Designing a minibinder against a bacterial TfoX N-terminal domain-containing protein

The target is a bacterial TfoX N-terminal domain-containing protein, used here with this sequence: MTSDERYAELVKAYLIQPGVSQEGRGFGASSLRVGGRIFAMLSSSGQFVVKLPGRRVKELIASGDGDRFDPRGGRPLKEWLALRDSSSQDWDALTREALEFVRSNSS

The starting binder is a helical miniprotein of 68 residues: SERARLEAMLDFLEDVAYVGFMDEINFLKRQLKRSRISAGRRRLIERIISGYEEMIKAIIRVIKKYSQ

Modelled complex:
Amino acid sequence: MTSDERYAELVKAYLIQPGVSQEGRGFGASSLRVGGRIFAMLSSSGQFVVKLPGRRVKELIASGDGDRFDPRGGRPLKEWLALRDSSSQDWDALTREALEFVRSNSS
Amino acid sequence: SERARLEAMLDFLEDVAYVGFMDEINFLKRQLKRSRISAGRRRLIERIISGYEEMIKAIIRVIKKYSQ
């Protein structure tokens, strides 16, 4: 299963959640949002990216599962994890963590 | 407080504008890779990407200026 196919299945599962949306852009391109804030996306290179608490991002880096998302180089984002292709982390579990994190921070 | 409101707005700016603009660039770059497109359309998409890149630079400057 390609990263695009895997992400498309996640999108289908999460669009039914209350307040979750995907801005219409076509196949495989749109971020998942709750309350207007992004919590998951797929990069142009097919990397899975999620918004997580800084402590959780550090844990996943230490376990070798990912890196801080740094889309322009030189400014790594503390609460955004880019998951490595080699990671065995469950994308659904990470997406659930991200949804709850962003949802709890929404006013 | 005024400081707390500023920090909330900077967080919003980073997450919605900066990361959101990167999502738009990702989409446009995939379009360049996945479909046969005319030279004119390619140039248009590349100009739009360049515009997003300039907006991202401006956003980063604002975040840096007001994060002190």

The site spans several of the target's strands and the loops around them. The strands supply the basic residues R33, R37 and K51 and the hydrophobic I38, M41 and W80. One loop carries F27, G28, A29, S30 and S31, while another stretch offers F69, P71, L77 and the arginines R72 and R75. The binder meets this surface mainly through its first helix, with some help from the second.

Every structure and outcome here is computed rather than measured, with each effect judged by comparing one predicted interface against another. Each mutant is made from the running best and compared with it, and mutations always name binder residues.

The first mutant carries I56L, in the second helix, where the isoleucine rests against target R72. The mutation is predicted to be damaging, and the starting design stays. The mutant cannot be placed reliably on the target, so there are no new contacts to read. Leucine differs from isoleucine only in its branching, which suggests that shape matters here.

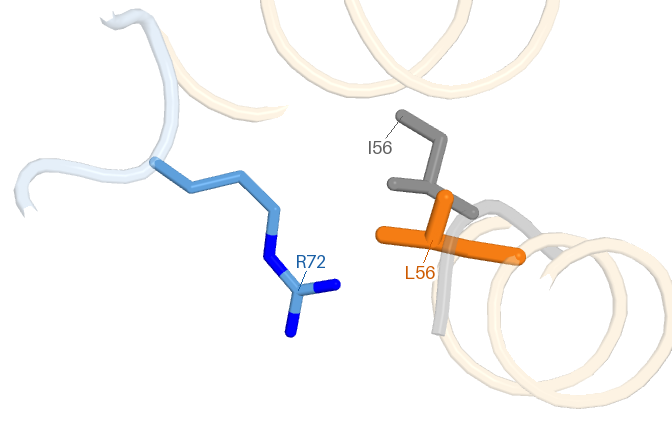
I56L beside target R72, with the old side chain in gray, the new one in orange and the target's residues in blue. Only one of the repeated predictions is pictured each time, with dashes for its possible hydrogen bonds; the text follows the consensus of the predictions, so the two can differ.

M22L changes a first-helix methionine that lies against target P71 and R72. It is predicted to be highly advantageous, and this mutant becomes the running best. Leucine keeps both contacts and also reaches target F69. Elsewhere, binder E7 and D11 gain salt bridges to target R75, and binder Y18 gains a hydrogen bond to target D70, while binder R30 loses contacts with target S43 and S44. In this setting, leucine may seat the helix better against the target loop.

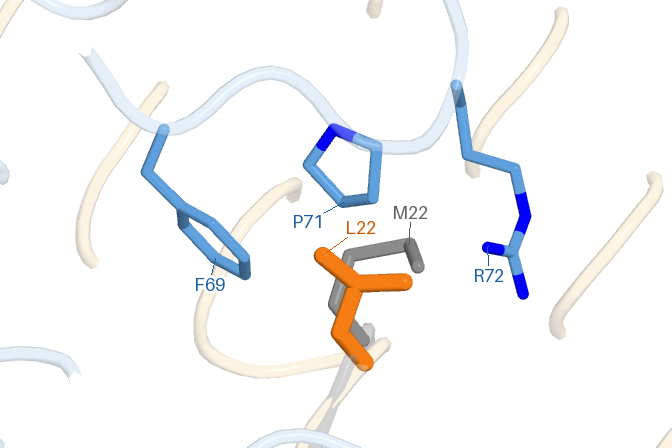
M22L with target F69, P71 and R72.

D23N and R34Q come together in the first helix. Binder D23 forms hydrogen bonds with target S30 and S31 and a salt bridge with target R33, while binder R34 only grazes target F27. The pair is predicted to be very harmful and is dropped. Asparagine still bonds to both serines but loses the salt bridge, and the glutamine finds no lasting partner. The missing negative charge is a plausible cause, although the two mutations are not tested apart.

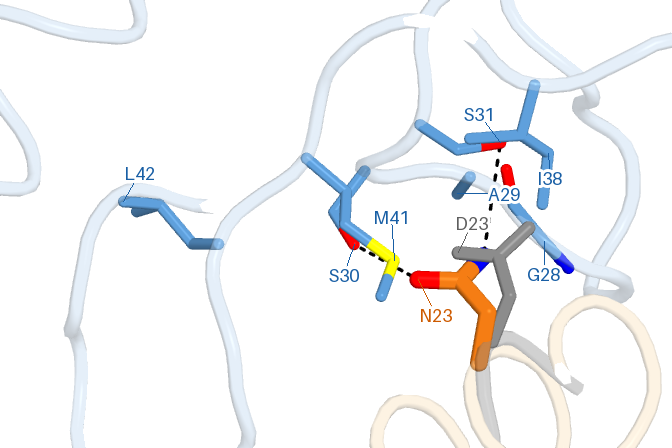
D23N among target G28, S30, S31, I38 and M41.

The next mutant combines I25M and N26L, neighbours in the first helix. The isoleucine has marginal contact with target R72, and the asparagine sits against target S44. Predicted to be harmful, the combination is set aside. The methionine remains marginal, and the leucine touches target S43 as well as S44. New contacts appear around target F27, but the bonds from binder E7, D11 and Y18 that arrived with M22L disappear, so the losses may outweigh the gains.

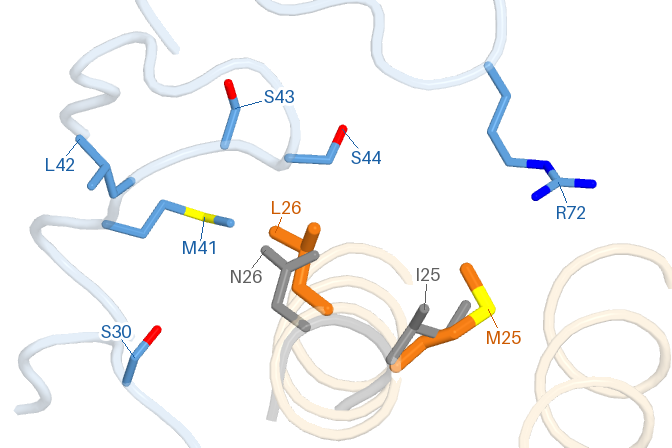
N26L and I25M near target M41, S43, S44 and R72.

L10A shortens a first-helix leucine that only brushes target R75. This is predicted to be damaging, so leucine stays. Alanine has no consistent contact with the target, and the same bonds from binder E7, D11 and Y18 are lost. A residue at the edge of an interface may matter by holding its neighbours in position.

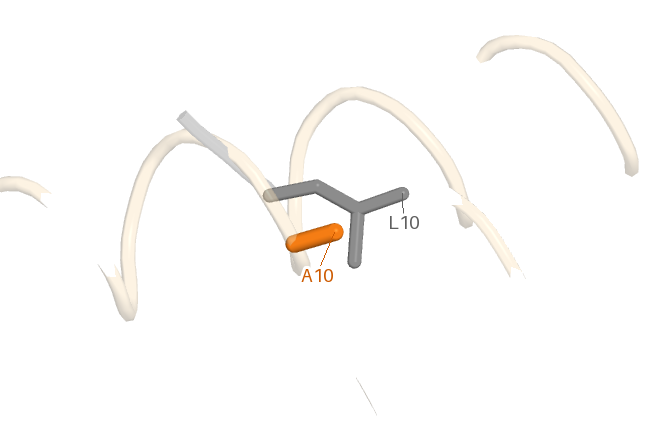
L10A, with the old binder laid onto the new pose and no target residue close enough to be drawn.

N26Y and F27H alter adjacent positions in the first helix. Binder N26 touches target S44, and binder F27 lies against target R25, G28 and A29. Together the mutations are predicted to be helpful, and both enter the running best. The tyrosine spreads across target M41, S43, S44 and F69, while the histidine stays against target G28 and A29 and adds a hydrogen bond to target S30. Binder E24 and L28 also gain contacts with that loop, though binder D23 loses its own bond to S30. The large ring probably covers surface that asparagine cannot reach, and histidine may suit the polar loop, but this mutant cannot divide the credit.

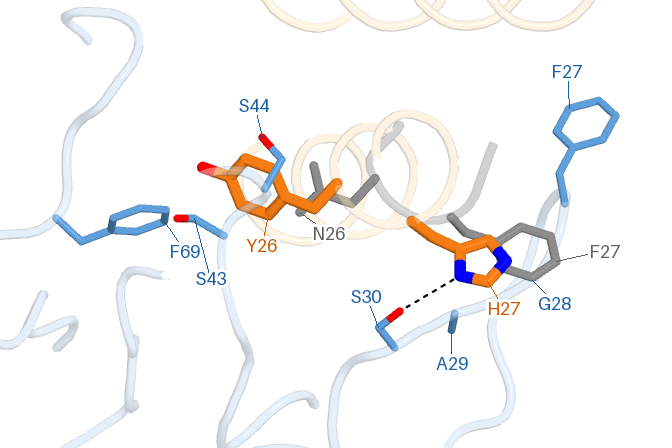
N26Y and F27H with target F27, G28, A29, S30, S43, S44 and F69.

Y18M replaces a first-helix tyrosine that hydrogen-bonds to target D70 and the backbone of target R72, and leans on target R72 and L77. The change is predicted to be severely damaging and is not kept. Of these contacts, methionine retains only the one with L77. It has neither a ring nor a hydroxyl, which likely explains its poorer fit to this loop.

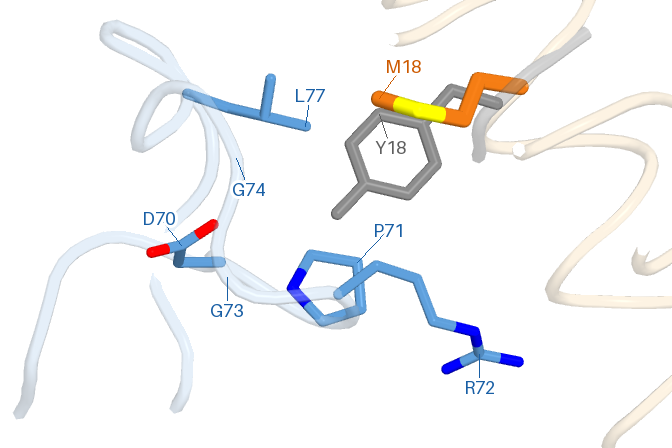
Y18M beside target D70, P71, R72 and L77.

In the second helix, I48M changes a residue that touches target F27. It is predicted to be harmless but brings no gain, so the running best keeps isoleucine. Methionine meets the same ring, suggesting that either hydrophobic side chain can serve.

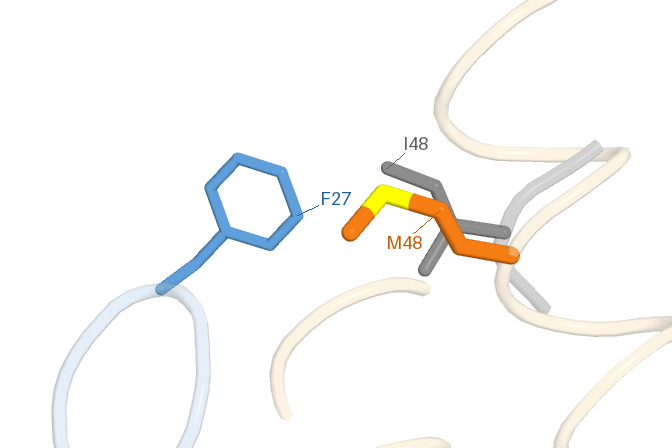
I48M next to target F27.

E24I and Y52Q change one residue in each helix. Binder E24 hydrogen-bonds to the backbone of target R25 and F27, and binder Y52 rests on target F27. The pair is predicted to be tolerated, with essentially no change, and is not carried forward. Isoleucine lies against the two residues that glutamate bonded to, while glutamine hardly reaches the target ring. Nonpolar contact may make up for the lost hydrogen bonds.

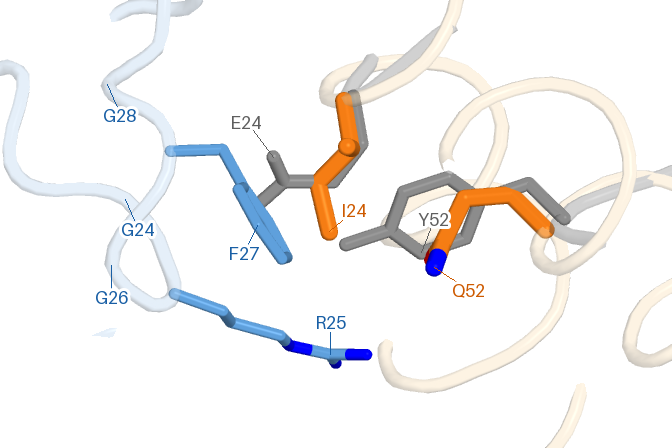
E24I and Y52Q along the target loop from G24 to G28.

Another mutant pairs E14R with I48N. In the first helix, binder E14 forms a salt bridge with target R75 and touches target L77; in the second, binder I48 contacts target F27. This combination is predicted to be very damaging and is discarded. No dependable arrangement of the complex emerges. Placing arginine opposite arginine could cause repulsion, and asparagine is a poor substitute for a hydrophobic contact, so either mutation or both could be responsible.

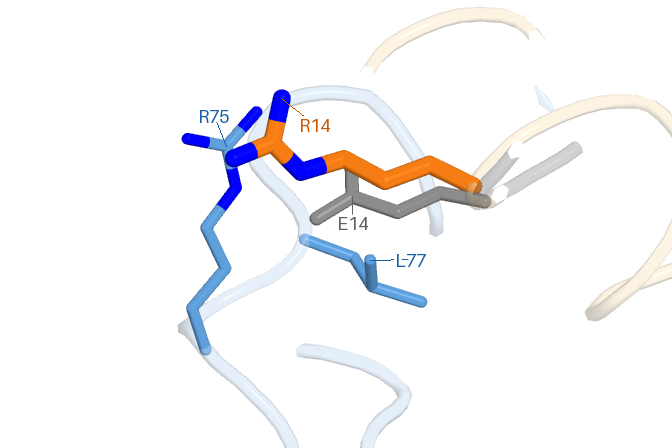
E14R near target R75 and L77, with the mutant laid onto the earlier design's pose.

K33E reverses the charge of a first-helix lysine that hydrogen-bonds to the backbone of target S44. The effect is predicted to be neutral, and lysine is retained. Glutamate makes no lasting target contact, and binder H27 loses its bond to target S30, while binder S67 gains one to target R75. The lysine's hydrogen bond appears dispensable.

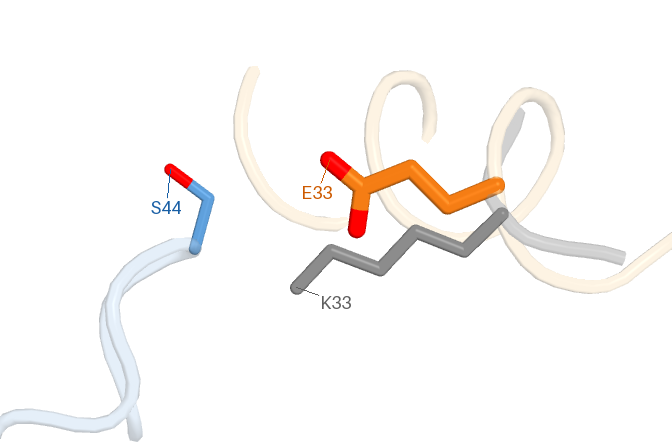
K33E beside target S44.

L22M restores the original first-helix residue where leucine now touches target F69, P71 and R72. The reversal is predicted to be advantageous and gives a new running best. Methionine contacts P71 and R72 but not F69. Binder V16 gains contact with target R37, binder Y18 with target P71, and binder R34 forms a salt bridge with target D4, although some polar contacts are lost, including that of binder Y18 with target D70. The contacts do not clearly explain why the preference flips. One possibility is that binder Y26 now covers F69, making leucine's contribution redundant. A mutation's value can depend on the sequence around it.

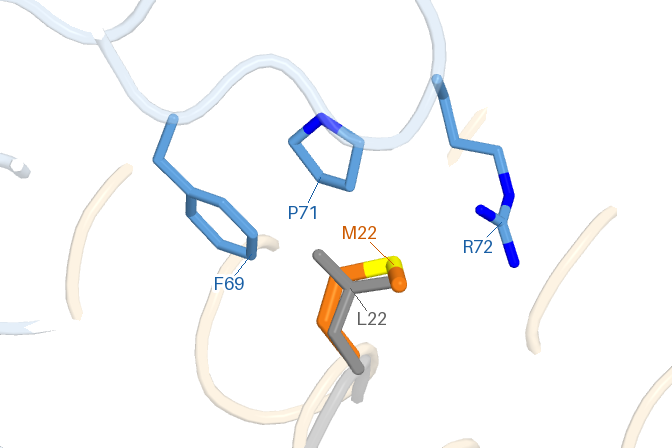
L22M with target F69, P71 and R72.

I63Y puts an aromatic ring in the second helix, where isoleucine lies against target R75. It is predicted to be strongly harmful, and isoleucine stays. Tyrosine still touches R75, so the contacts do not account for the result.

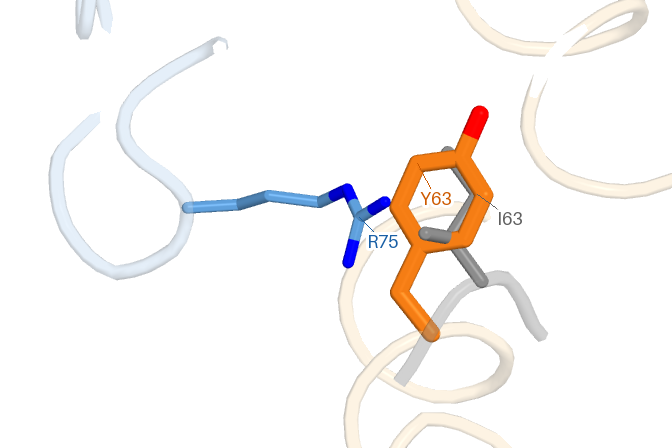
I63Y next to target R75.

G20L and I60M are made together. Binder G20, in the first helix, is just within reach of target I38, and binder I60, in the second, skims target R72 and R75. The pair is predicted to be highly damaging and is rejected. The mutant's position on the target is too uncertain to interpret. A leucine may not fit where glycine has no side chain, though the methionine could also contribute.

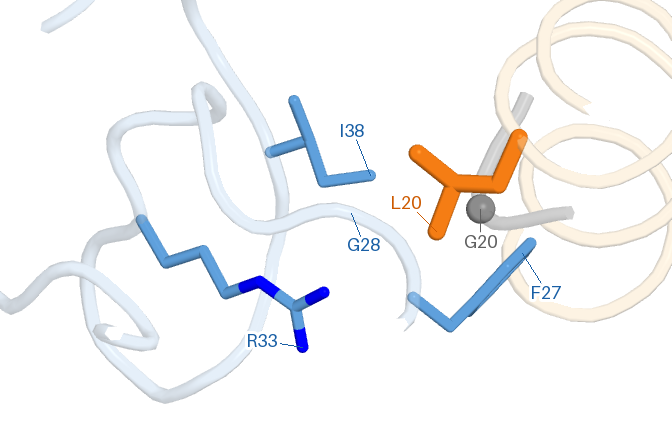
G20L among target F27, G28, R33 and I38.

R34H and E53Y each replace a salt-bridging residue: binder R34, in the first helix, pairs with target D4, and binder E53, in the second, with target R72. These mutations are predicted to be tolerated without benefit, leaving the running best unchanged. Histidine now meets target F27, tyrosine lies along target R72, and binder K64 touches target R75. These contacts may offset the lost charge pairs.

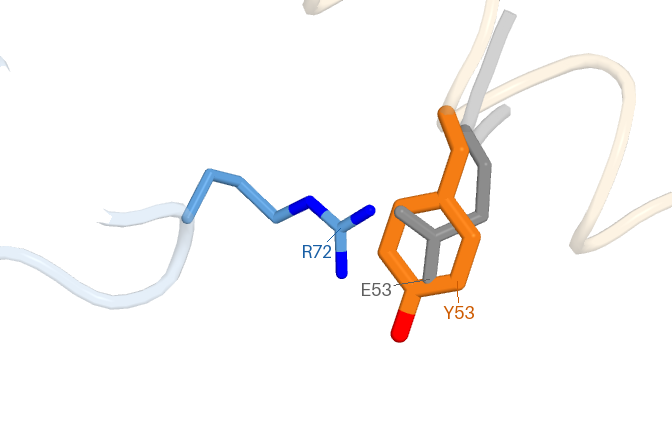
E53Y beside target R72.

Y26S shrinks the first-helix tyrosine that covers target M41, S43, S44 and F69. The mutation is predicted to be very harmful, so tyrosine remains. Serine touches only S44, bonding to its backbone, and the salt bridge from binder R34 to target D4 is lost. Because this mutation is made alone, it supports the inference that the tyrosine's broad coverage matters, though it says nothing about the separate value of binder H27.

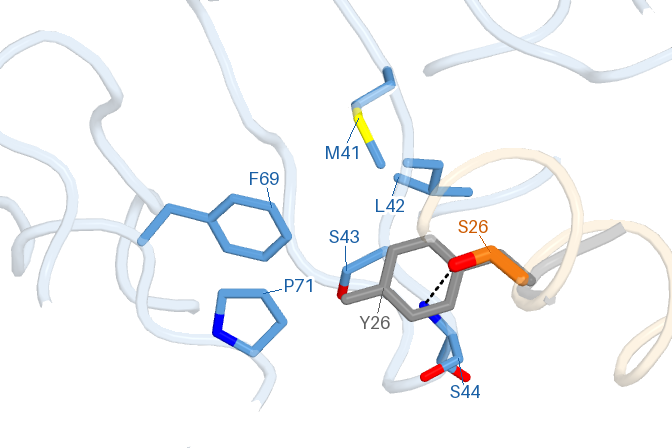
Y26S with target M41, L42, S43, S44, F69 and P71.

The best design overall is the one produced by L22M: SERARLEAMLDFLEDVAYVGFMDEIYHLKRQLKRSRISAGRRRLIERIISGYEEMIKAIIRVIKKYSQ

It differs from the start only by N26Y and F27H, since position 22 has returned to methionine. Relative to the starting design, this net change is predicted to be highly advantageous, and the interface is modelled with confidence.

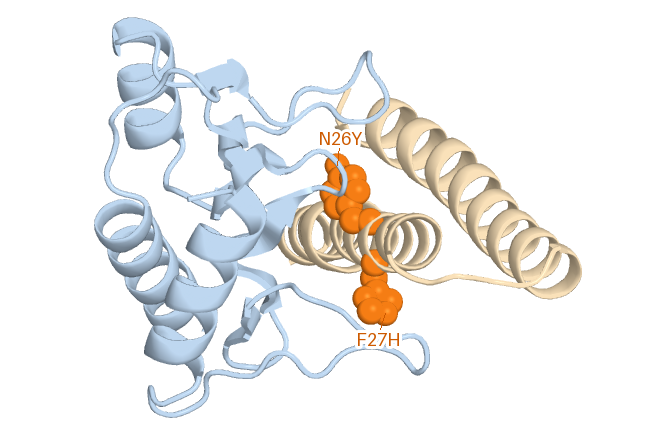
The whole final complex, with the target in pale blue, the binder in pale orange and the side chains that differ from the start as orange spheres.

Against this target, the predictions favor a first helix that combines aromatic and acidic side chains. The clearest cases are tyrosine at binder position 26, spanning target M41, S43, S44 and F69, and tyrosine at 18, against target P71, R72 and L77. Acids at binder positions 14 and 23 pair with target R75 and R33 and appear worth keeping, although the evidence comes from double mutants. Binder D15 and V19 also meet the target around W80, but they are never varied. Binder position 22 suits a hydrophobic residue, with methionine preferred over leucine once binder Y26 and H27 are present, and position 48 accepts isoleucine or methionine against target F27.

The predictions leave room for change at binder positions 24, 33, 34, 52 and 53. They disfavor trading the interface tyrosines at 18 and 26 for smaller side chains, and probably also removing the acids at 14 and 23 or adding bulk at 20. They also favor leaving binder L10, I56 and I63 as they are, even though these residues make only limited contact with the target.